# Side-chain changes in a minibinder for a MarR-type protein

The target is an HTH marR-type domain-containing protein from Alphaproteobacteria.

Target sequence: MNMRELENIYPSILKTIRSDKKDLTERQKGVLLTVYLMEDLQTVKSLSKHLGVSKAAISRAIDTLESYGFIRRLPDKRDKRSIIVNKTVQGKVYIDNWNESLVNPTNN

Starting binder sequence: SREELEEMYKILEEIEAQLYYGKWFYQYIVREGEENGGDPEIIEIIKRLIKKLEKDISLAEAMKEIVKRALQ

Here is the predicted structure of the unmutated complex.
Amino acid sequence: MNMRELENIYPSILKTIRSDKKDLTERQKGVLLTVYLMEDLQTVKSLSKHLGVSKAAISRAIDTLESYGFIRRLPDKRDKRSIIVNKTVQGKVYIDNWNESLVNPTNN
Amino acid sequence: SREELEEMYKILEEIEAQLYYGKWFYQYIVREGEENGGDPEIIEIIKRLIKKLEKDISLAEAMKEIVKRALQ
Repeated sequence: MNMRELENIYPSILKTIRSDKKDLTERQKGVLLTVYLMEDLQTVKSLSKHLGVSKAAISRAIDTLESYGFIRRLPDKRDKRSIIVNKTVQGKVYIDNWNESLVNPTNN
Repeated sequence: SREELEEMYKILEEIEAQLYYGKWFYQYIVREGEENGGDPEIIEIIKRLIKKLEKDISLAEAMKEIVKRALQ
């Protein structure tokens, strides 16, 4: 690849990195995928343990994921100090679309 | 310009660091899922994400080398 080719490709790569609209950080993606991966309902505490990430960082990831509608926060009636993180149809659709793009990477 | 090339190199380094973090994190999540009976469909999706990240890392490294040579 020469410099002219780099100049043509580089702006596209920058745009991908700097896109804020529904682009999730790797941590946010990891939290999302873990919620959908595990059979049991997750809490901030259980996600923190599973991922080795602070409860504060988990809570911030949940804020973002909920703002996109990918998960839903519910109170844990059995433990008033915790919340349950539920799956949503919208989150499953997002993951399925993501998977489709990985299976068919030239399909644009 | 030289300043643009230096900025390109810094951005590529940041991209690469993020990609390596993501790869490590997804590998960890796959192990958690496999050890705890996680959904096989989601495990397969995460494995595909890891493979995509490996390709993206290789691209970032190749682009860094081109920029590095141009700065010489």

All structures and effects on binding are computed predictions, not measurements.

## 1. L5V, Y28L, G38A, K52Y

Predicted binding strength for this variant is far lower than for the parent sequence, here the starting binder. In the parent, Tyr28 hydrogen-bonds to the backbone of target His50, and Lys52 lies against target Leu102. Leucine cannot supply that bond and tyrosine may crowd Leu102, but neither change is tested alone.

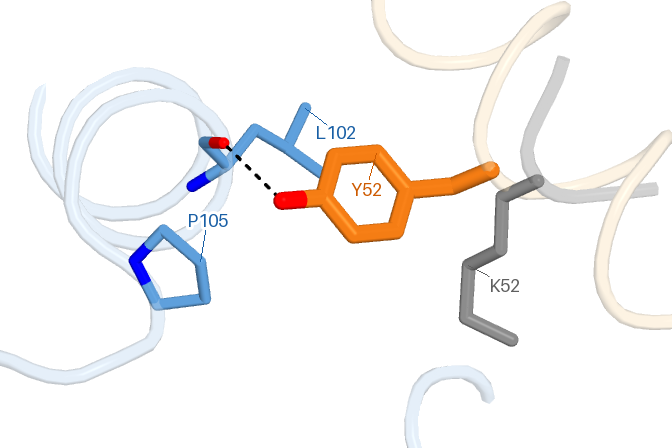
K52Y beside target Leu102 and Pro105, with the old side chain gray, the new one orange and target residues blue. These views use one predicted model apiece and draw its polar contacts as dashes; only those that persist from model to model count as bonds in the text.

## 2. E7Y, I29R, I45K, R48V

Given these changes, expected binding is greatly diminished, and the binder cannot be reliably placed. The parent's Ile29 rests on target Gly30 and Leu51, a nonpolar patch that probably accommodates arginine poorly. R48V also removes a side chain that hydrogen-bonds to target Asn99.

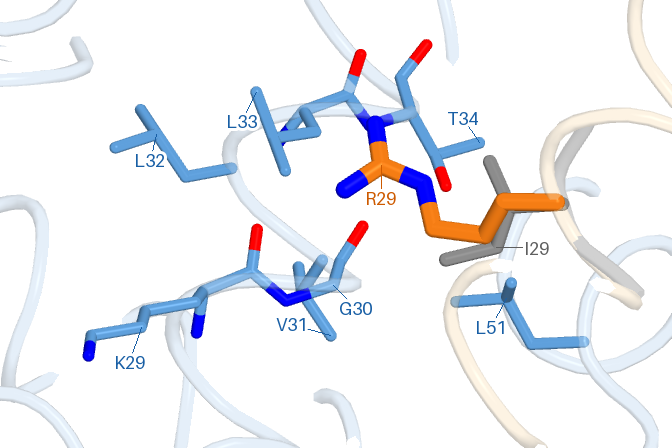
I29R, overlaid on the parent's pose, near target Gly30, Leu33 and Leu51.

## 3. I11L, E32P, I46M, I66L

This variant is predicted to bind far less well than the parent sequence. Binder Ile11, Ile46 and Ile66 originally meet target Leu14, Leu33 and the Met1/Leu6 pair, respectively. Their replacements remain hydrophobic, so suspicion falls on Pro32, which could disrupt the binder's first helix.

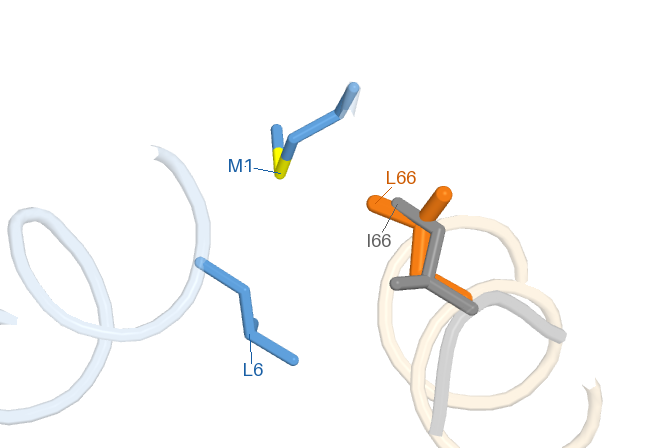
I66L, superimposed on the parent's pose, beside target Met1 and Leu6.

## 4. L5V, Y28F, I29V, E32Q

These changes are expected to leave binding about as it is, and are not kept. Binder Phe28 still contacts target His50 and Leu51 but lacks the hydroxyl that bonded to the His50 backbone, while Val29 only grazes target Gly30 and Leu51. A new hydrogen bond from binder Gln32 to His50 may compensate.

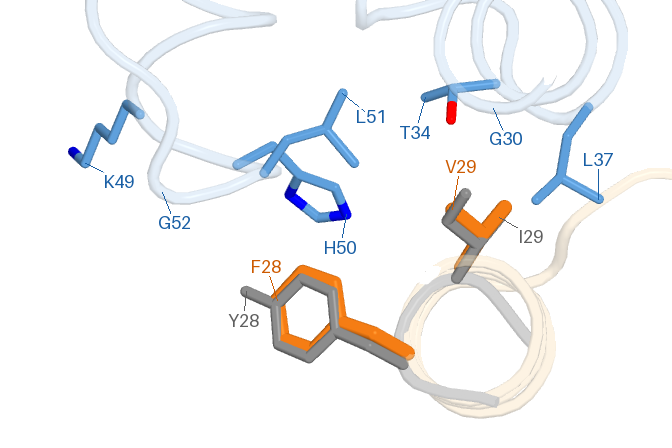
Y28F and I29V among target Gly30, His50 and Leu51.

## 5. Y28N, D39L, K52W, V67W

In the prediction, this combination appears to impair binding severely, leaving no dependable complex. Y28N removes the ring that covers target His50 and Leu51. D39L may also reshape the binder loop, whose backbone hydrogen-bonds to that of target Leu37, and both tryptophans add bulk.

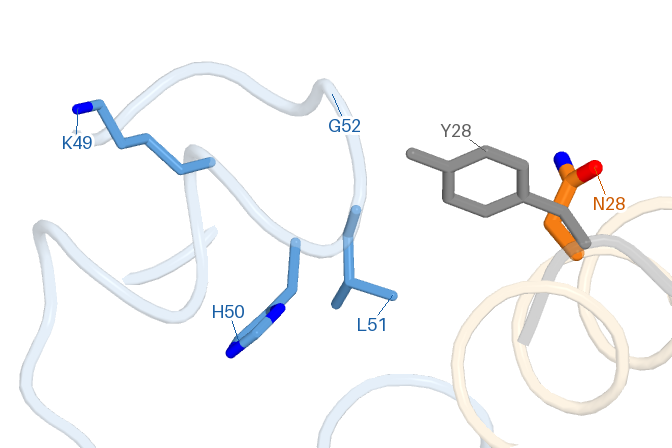
Y28N, laid over the parent's pose, near target His50 and Leu51.

## 6. I15F, L49H

Where I15F and L49H are made, predicted affinity falls. Binder Phe15 keeps contact with target Ile17 and adds Ile13, while His49 meets target Trp98 and Leu102 as leucine did. A polar ring plausibly suits these hydrophobic neighbours less well, although binder Leu5 and Phe25 also lose contact with target Met3 and Arg27, respectively.

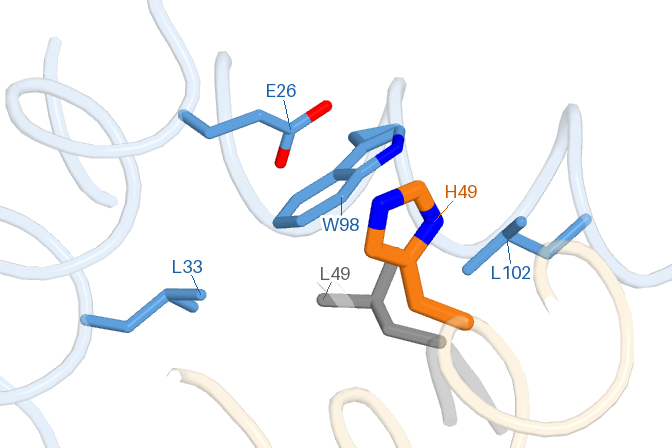
L49H beside target Leu33, Trp98 and Leu102.

## 7. E32P, I43L

Computed binding strength for this variant is far below that of the parent sequence. Binder Glu32 only brushes target Met38 and His50, and I43L is a conservative change next to target Leu37. Proline, which cannot donate a backbone hydrogen bond within the helix, is again the likelier cause.

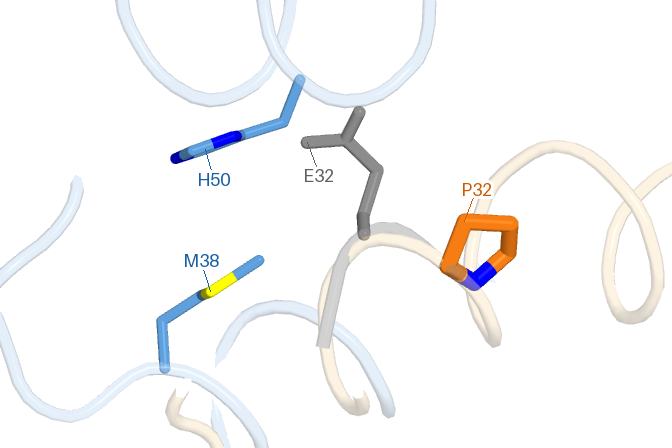
E32P, overlaid on the parent's pose, near target Met38 and His50.

## 8. F25Y, I46V, R48S, K52R

With these changes, expected binding is sharply diminished, and no reliable complex emerges. The parent's Phe25 sits among target Arg27, Gly30, Leu51 and Val53, where an added hydroxyl may fit poorly. Shortening binder Ile46 and Arg48 could also forfeit their contacts with target Leu33 and Asn99.

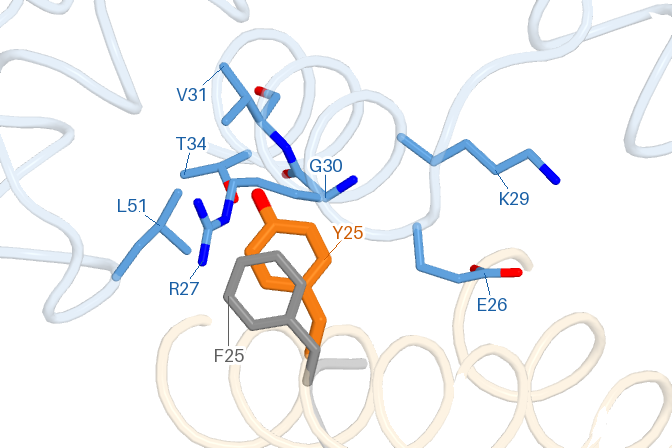
F25Y, superimposed on the parent's pose, among target Arg27, Gly30 and Leu51.

## 9. L12M, E32H, I42K, L53N

The binder carrying these changes is predicted to underperform the parent sequence, even though His32 and Asn53 gain hydrogen bonds to target Asp40 and Glu26. Binder Lys42 loses isoleucine's contact with target Tyr36 and sits near the like charge of target Lys87.

Nearby, binder Asp39 loses its backbone bond to target Leu37, and Glu41 its salt bridge to target Lys92. These losses probably outweigh the new bonds.

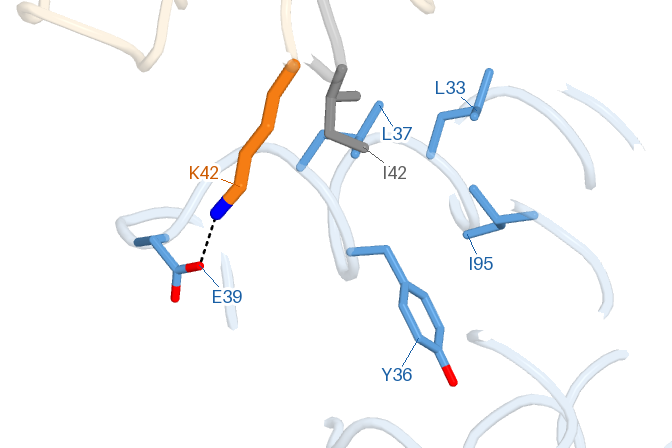
I42K beside target Tyr36, Leu37 and Ile95.

## 10. Y26L, I43W

This pair is expected to weaken binding greatly, with no trustworthy placement of the binder. The parent's Tyr26 hydrogen-bonds to target Glu26 and leans on Lys29 and Leu33. Leucine gives up both ring and hydroxyl, while binder Trp43 may be too large for its place against target Leu37.

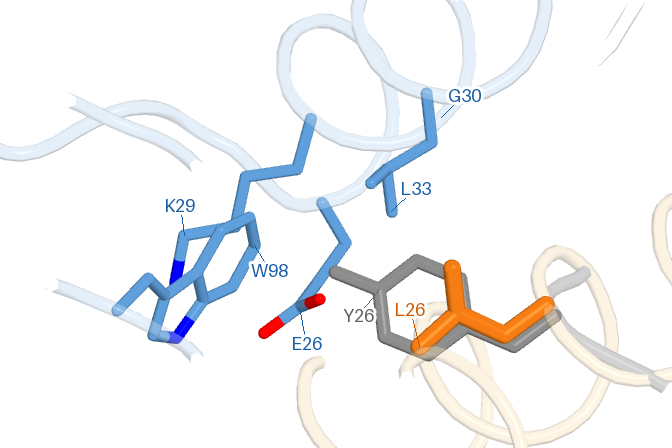
Y26L, laid over the parent's pose, near target Glu26, Lys29 and Leu33.

## 11. E7L, G38I

Together, these changes appear to impair modelled binding severely. Contacts do not explain this: binder Glu7 has no consistent partner, and Gly38 only skims target Leu37. The loop may need a backbone conformation that glycine adopts easily and branched isoleucine resists.

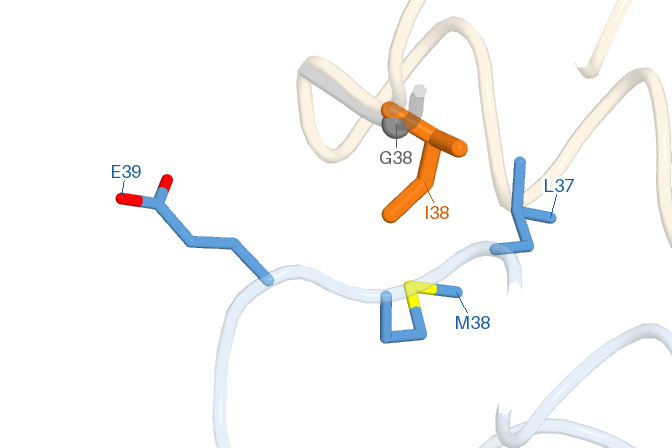
G38I, overlaid on the parent's pose, beside target Leu37, Met38 and Glu39.

## 12. L5G, Y26F

Where L5G and Y26F are made, predicted affinity drops steeply. L5G removes the side chain touching target Met3 and may loosen the first helix, while Y26F removes the hydroxyl bonded to target Glu26. This variant alone cannot separate the two effects.

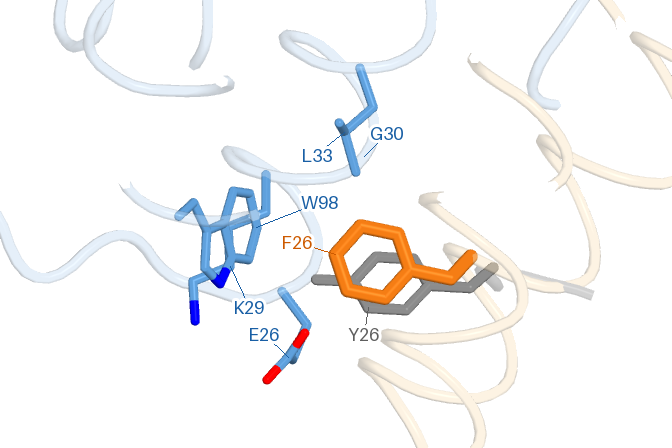
Y26F, superimposed on the parent's pose, near target Glu26, Lys29 and Leu33.

## 13. I11T, E32L

Predicted binding strength for this variant is higher than for the parent sequence, and it becomes the new parent. Binder Leu32 settles against target His50, which glutamate only brushed; leucine favors helices and offers the ring a nonpolar surface.

Binder Thr11 gives up contact with target Leu14, while Val67 and Ala70 now reach target Met3. The gain may therefore reflect a wider adjustment as well as Leu32.

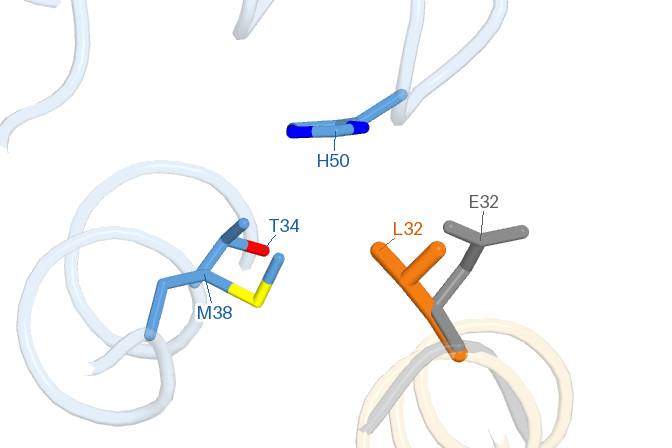
E32L beside target Thr34, Met38 and His50.

## 14. E4K, Y26F, L53T, A62S

Given these changes, expected binding improves, and all four are carried forward. Binder Lys4 forms a salt bridge with target Glu7, a plausible source of the gain, since glutamate had no consistent partner. Neither Thr53 nor Ser62 steadily touches the target.

Binder Phe26 stays against target Lys29 but loses the Glu26 hydrogen bond and the Leu33 contact. The hydroxyl is thus dispensable here, which points toward L5G in variant 12, although the backgrounds differ.

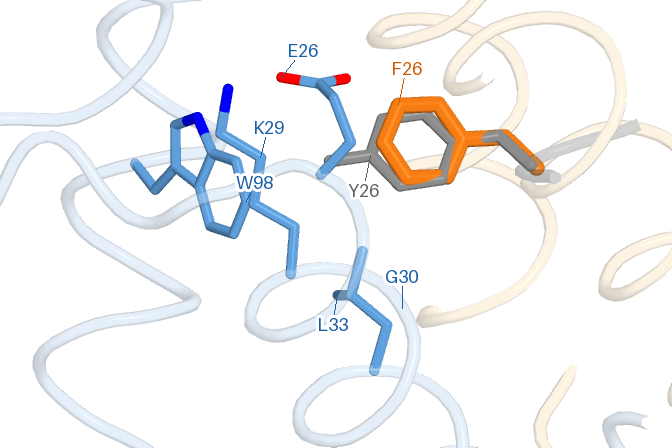
Y26F among target Glu26, Lys29, Leu33 and Trp98.

## 15. K4N, L5F, L12E, L49N

This variant is predicted to fall far short of the parent sequence in binding, and yields no reliable complex. K4N removes the charge paired with target Glu7. L12E and L49N put polar groups where leucines met target Tyr10 and Trp98, probably a poor exchange against aromatic surfaces.

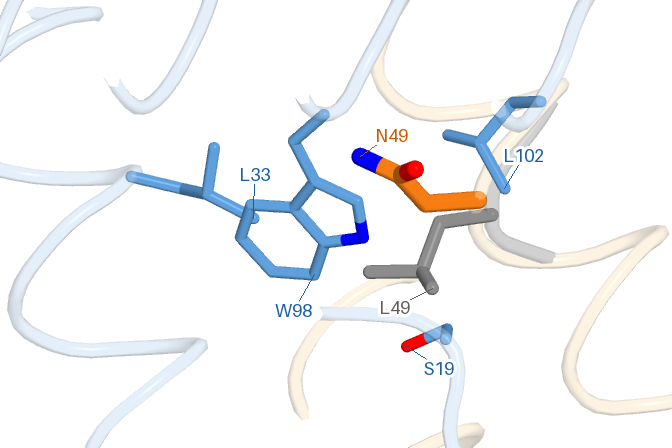
L49N, laid over the parent's pose, near target Leu33, Trp98 and Leu102.

## 16. Q18D, F25L, N36E, S58A

These changes are expected to improve binding, and are kept. Binder Leu25 only grazes target Arg27, Gly30 and Leu51, where phenylalanine made firmer contact. Like their predecessors, binder Asp18 skims target Glu26, Glu36 rests on target Met38, and Ala58 has no steady partner. The contacts do not explain the gain, though Glu36 and Ala58 may stabilize their helices.

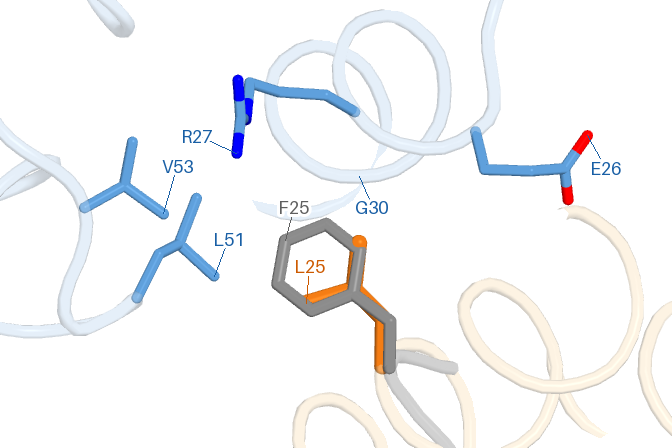
F25L among target Glu26, Arg27, Gly30, Leu51 and Val53.

## What the target wants from a binder

Variant 16 is the best overall, with far better predicted binding than the starting design. It combines E4K, I11T, Q18D, F25L, Y26F, E32L, N36E, L53T, S58A and A62S.

Final binder sequence: SREKLEEMYKTLEEIEADLYYGKWLFQYIVRLGEEEGGDPEIIEIIKRLIKKTEKDIALAESMKEIVKRALQ

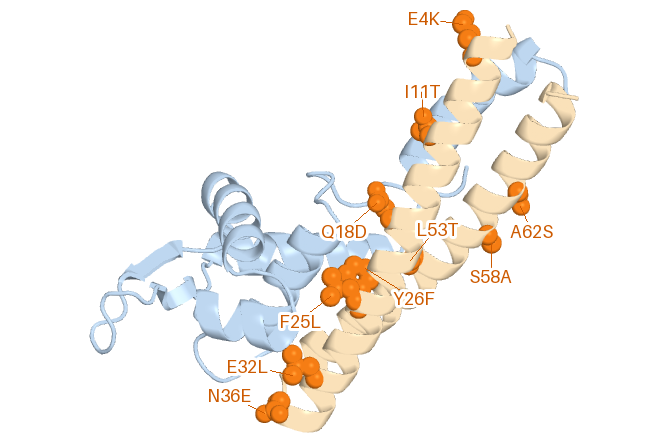
The final complex, with the target pale blue, the binder pale orange and side chains that differ from the start as orange spheres.

The predictions favor a largely hydrophobic face spread across two helices. Binder Leu5, Met8, Leu12, Ile15, Leu59 and Met63 cover the target helix from Met3 to Ile17. Binder Tyr28, Ile29 and Leu32 gather around target Gly30, His50 and Leu51, suggesting a ring at position 28 and aliphatic side chains at 29 and 32. On the second helix, Ile42, Ile43, Ile46 and Leu49 supply nonpolar surface to target Leu33, Tyr36, Leu37, Trp98 and Leu102. Leucine is tolerated at binder position 25, and phenylalanine at 26.

Around this face, the favored design pairs Lys4 with target Glu7 and Glu41 with target Lys92, while Arg48 hydrogen-bonds to target Asn99 and the Asp39 backbone to target Leu37.

The predictions disfavor variants with proline at binder position 32 or glycine at 5, replacements for loop residues Gly38 and Asp39, or charged or polar side chains at 12, 29, 42 and 49. Because every variant combines several changes, each of these preferences remains an inference.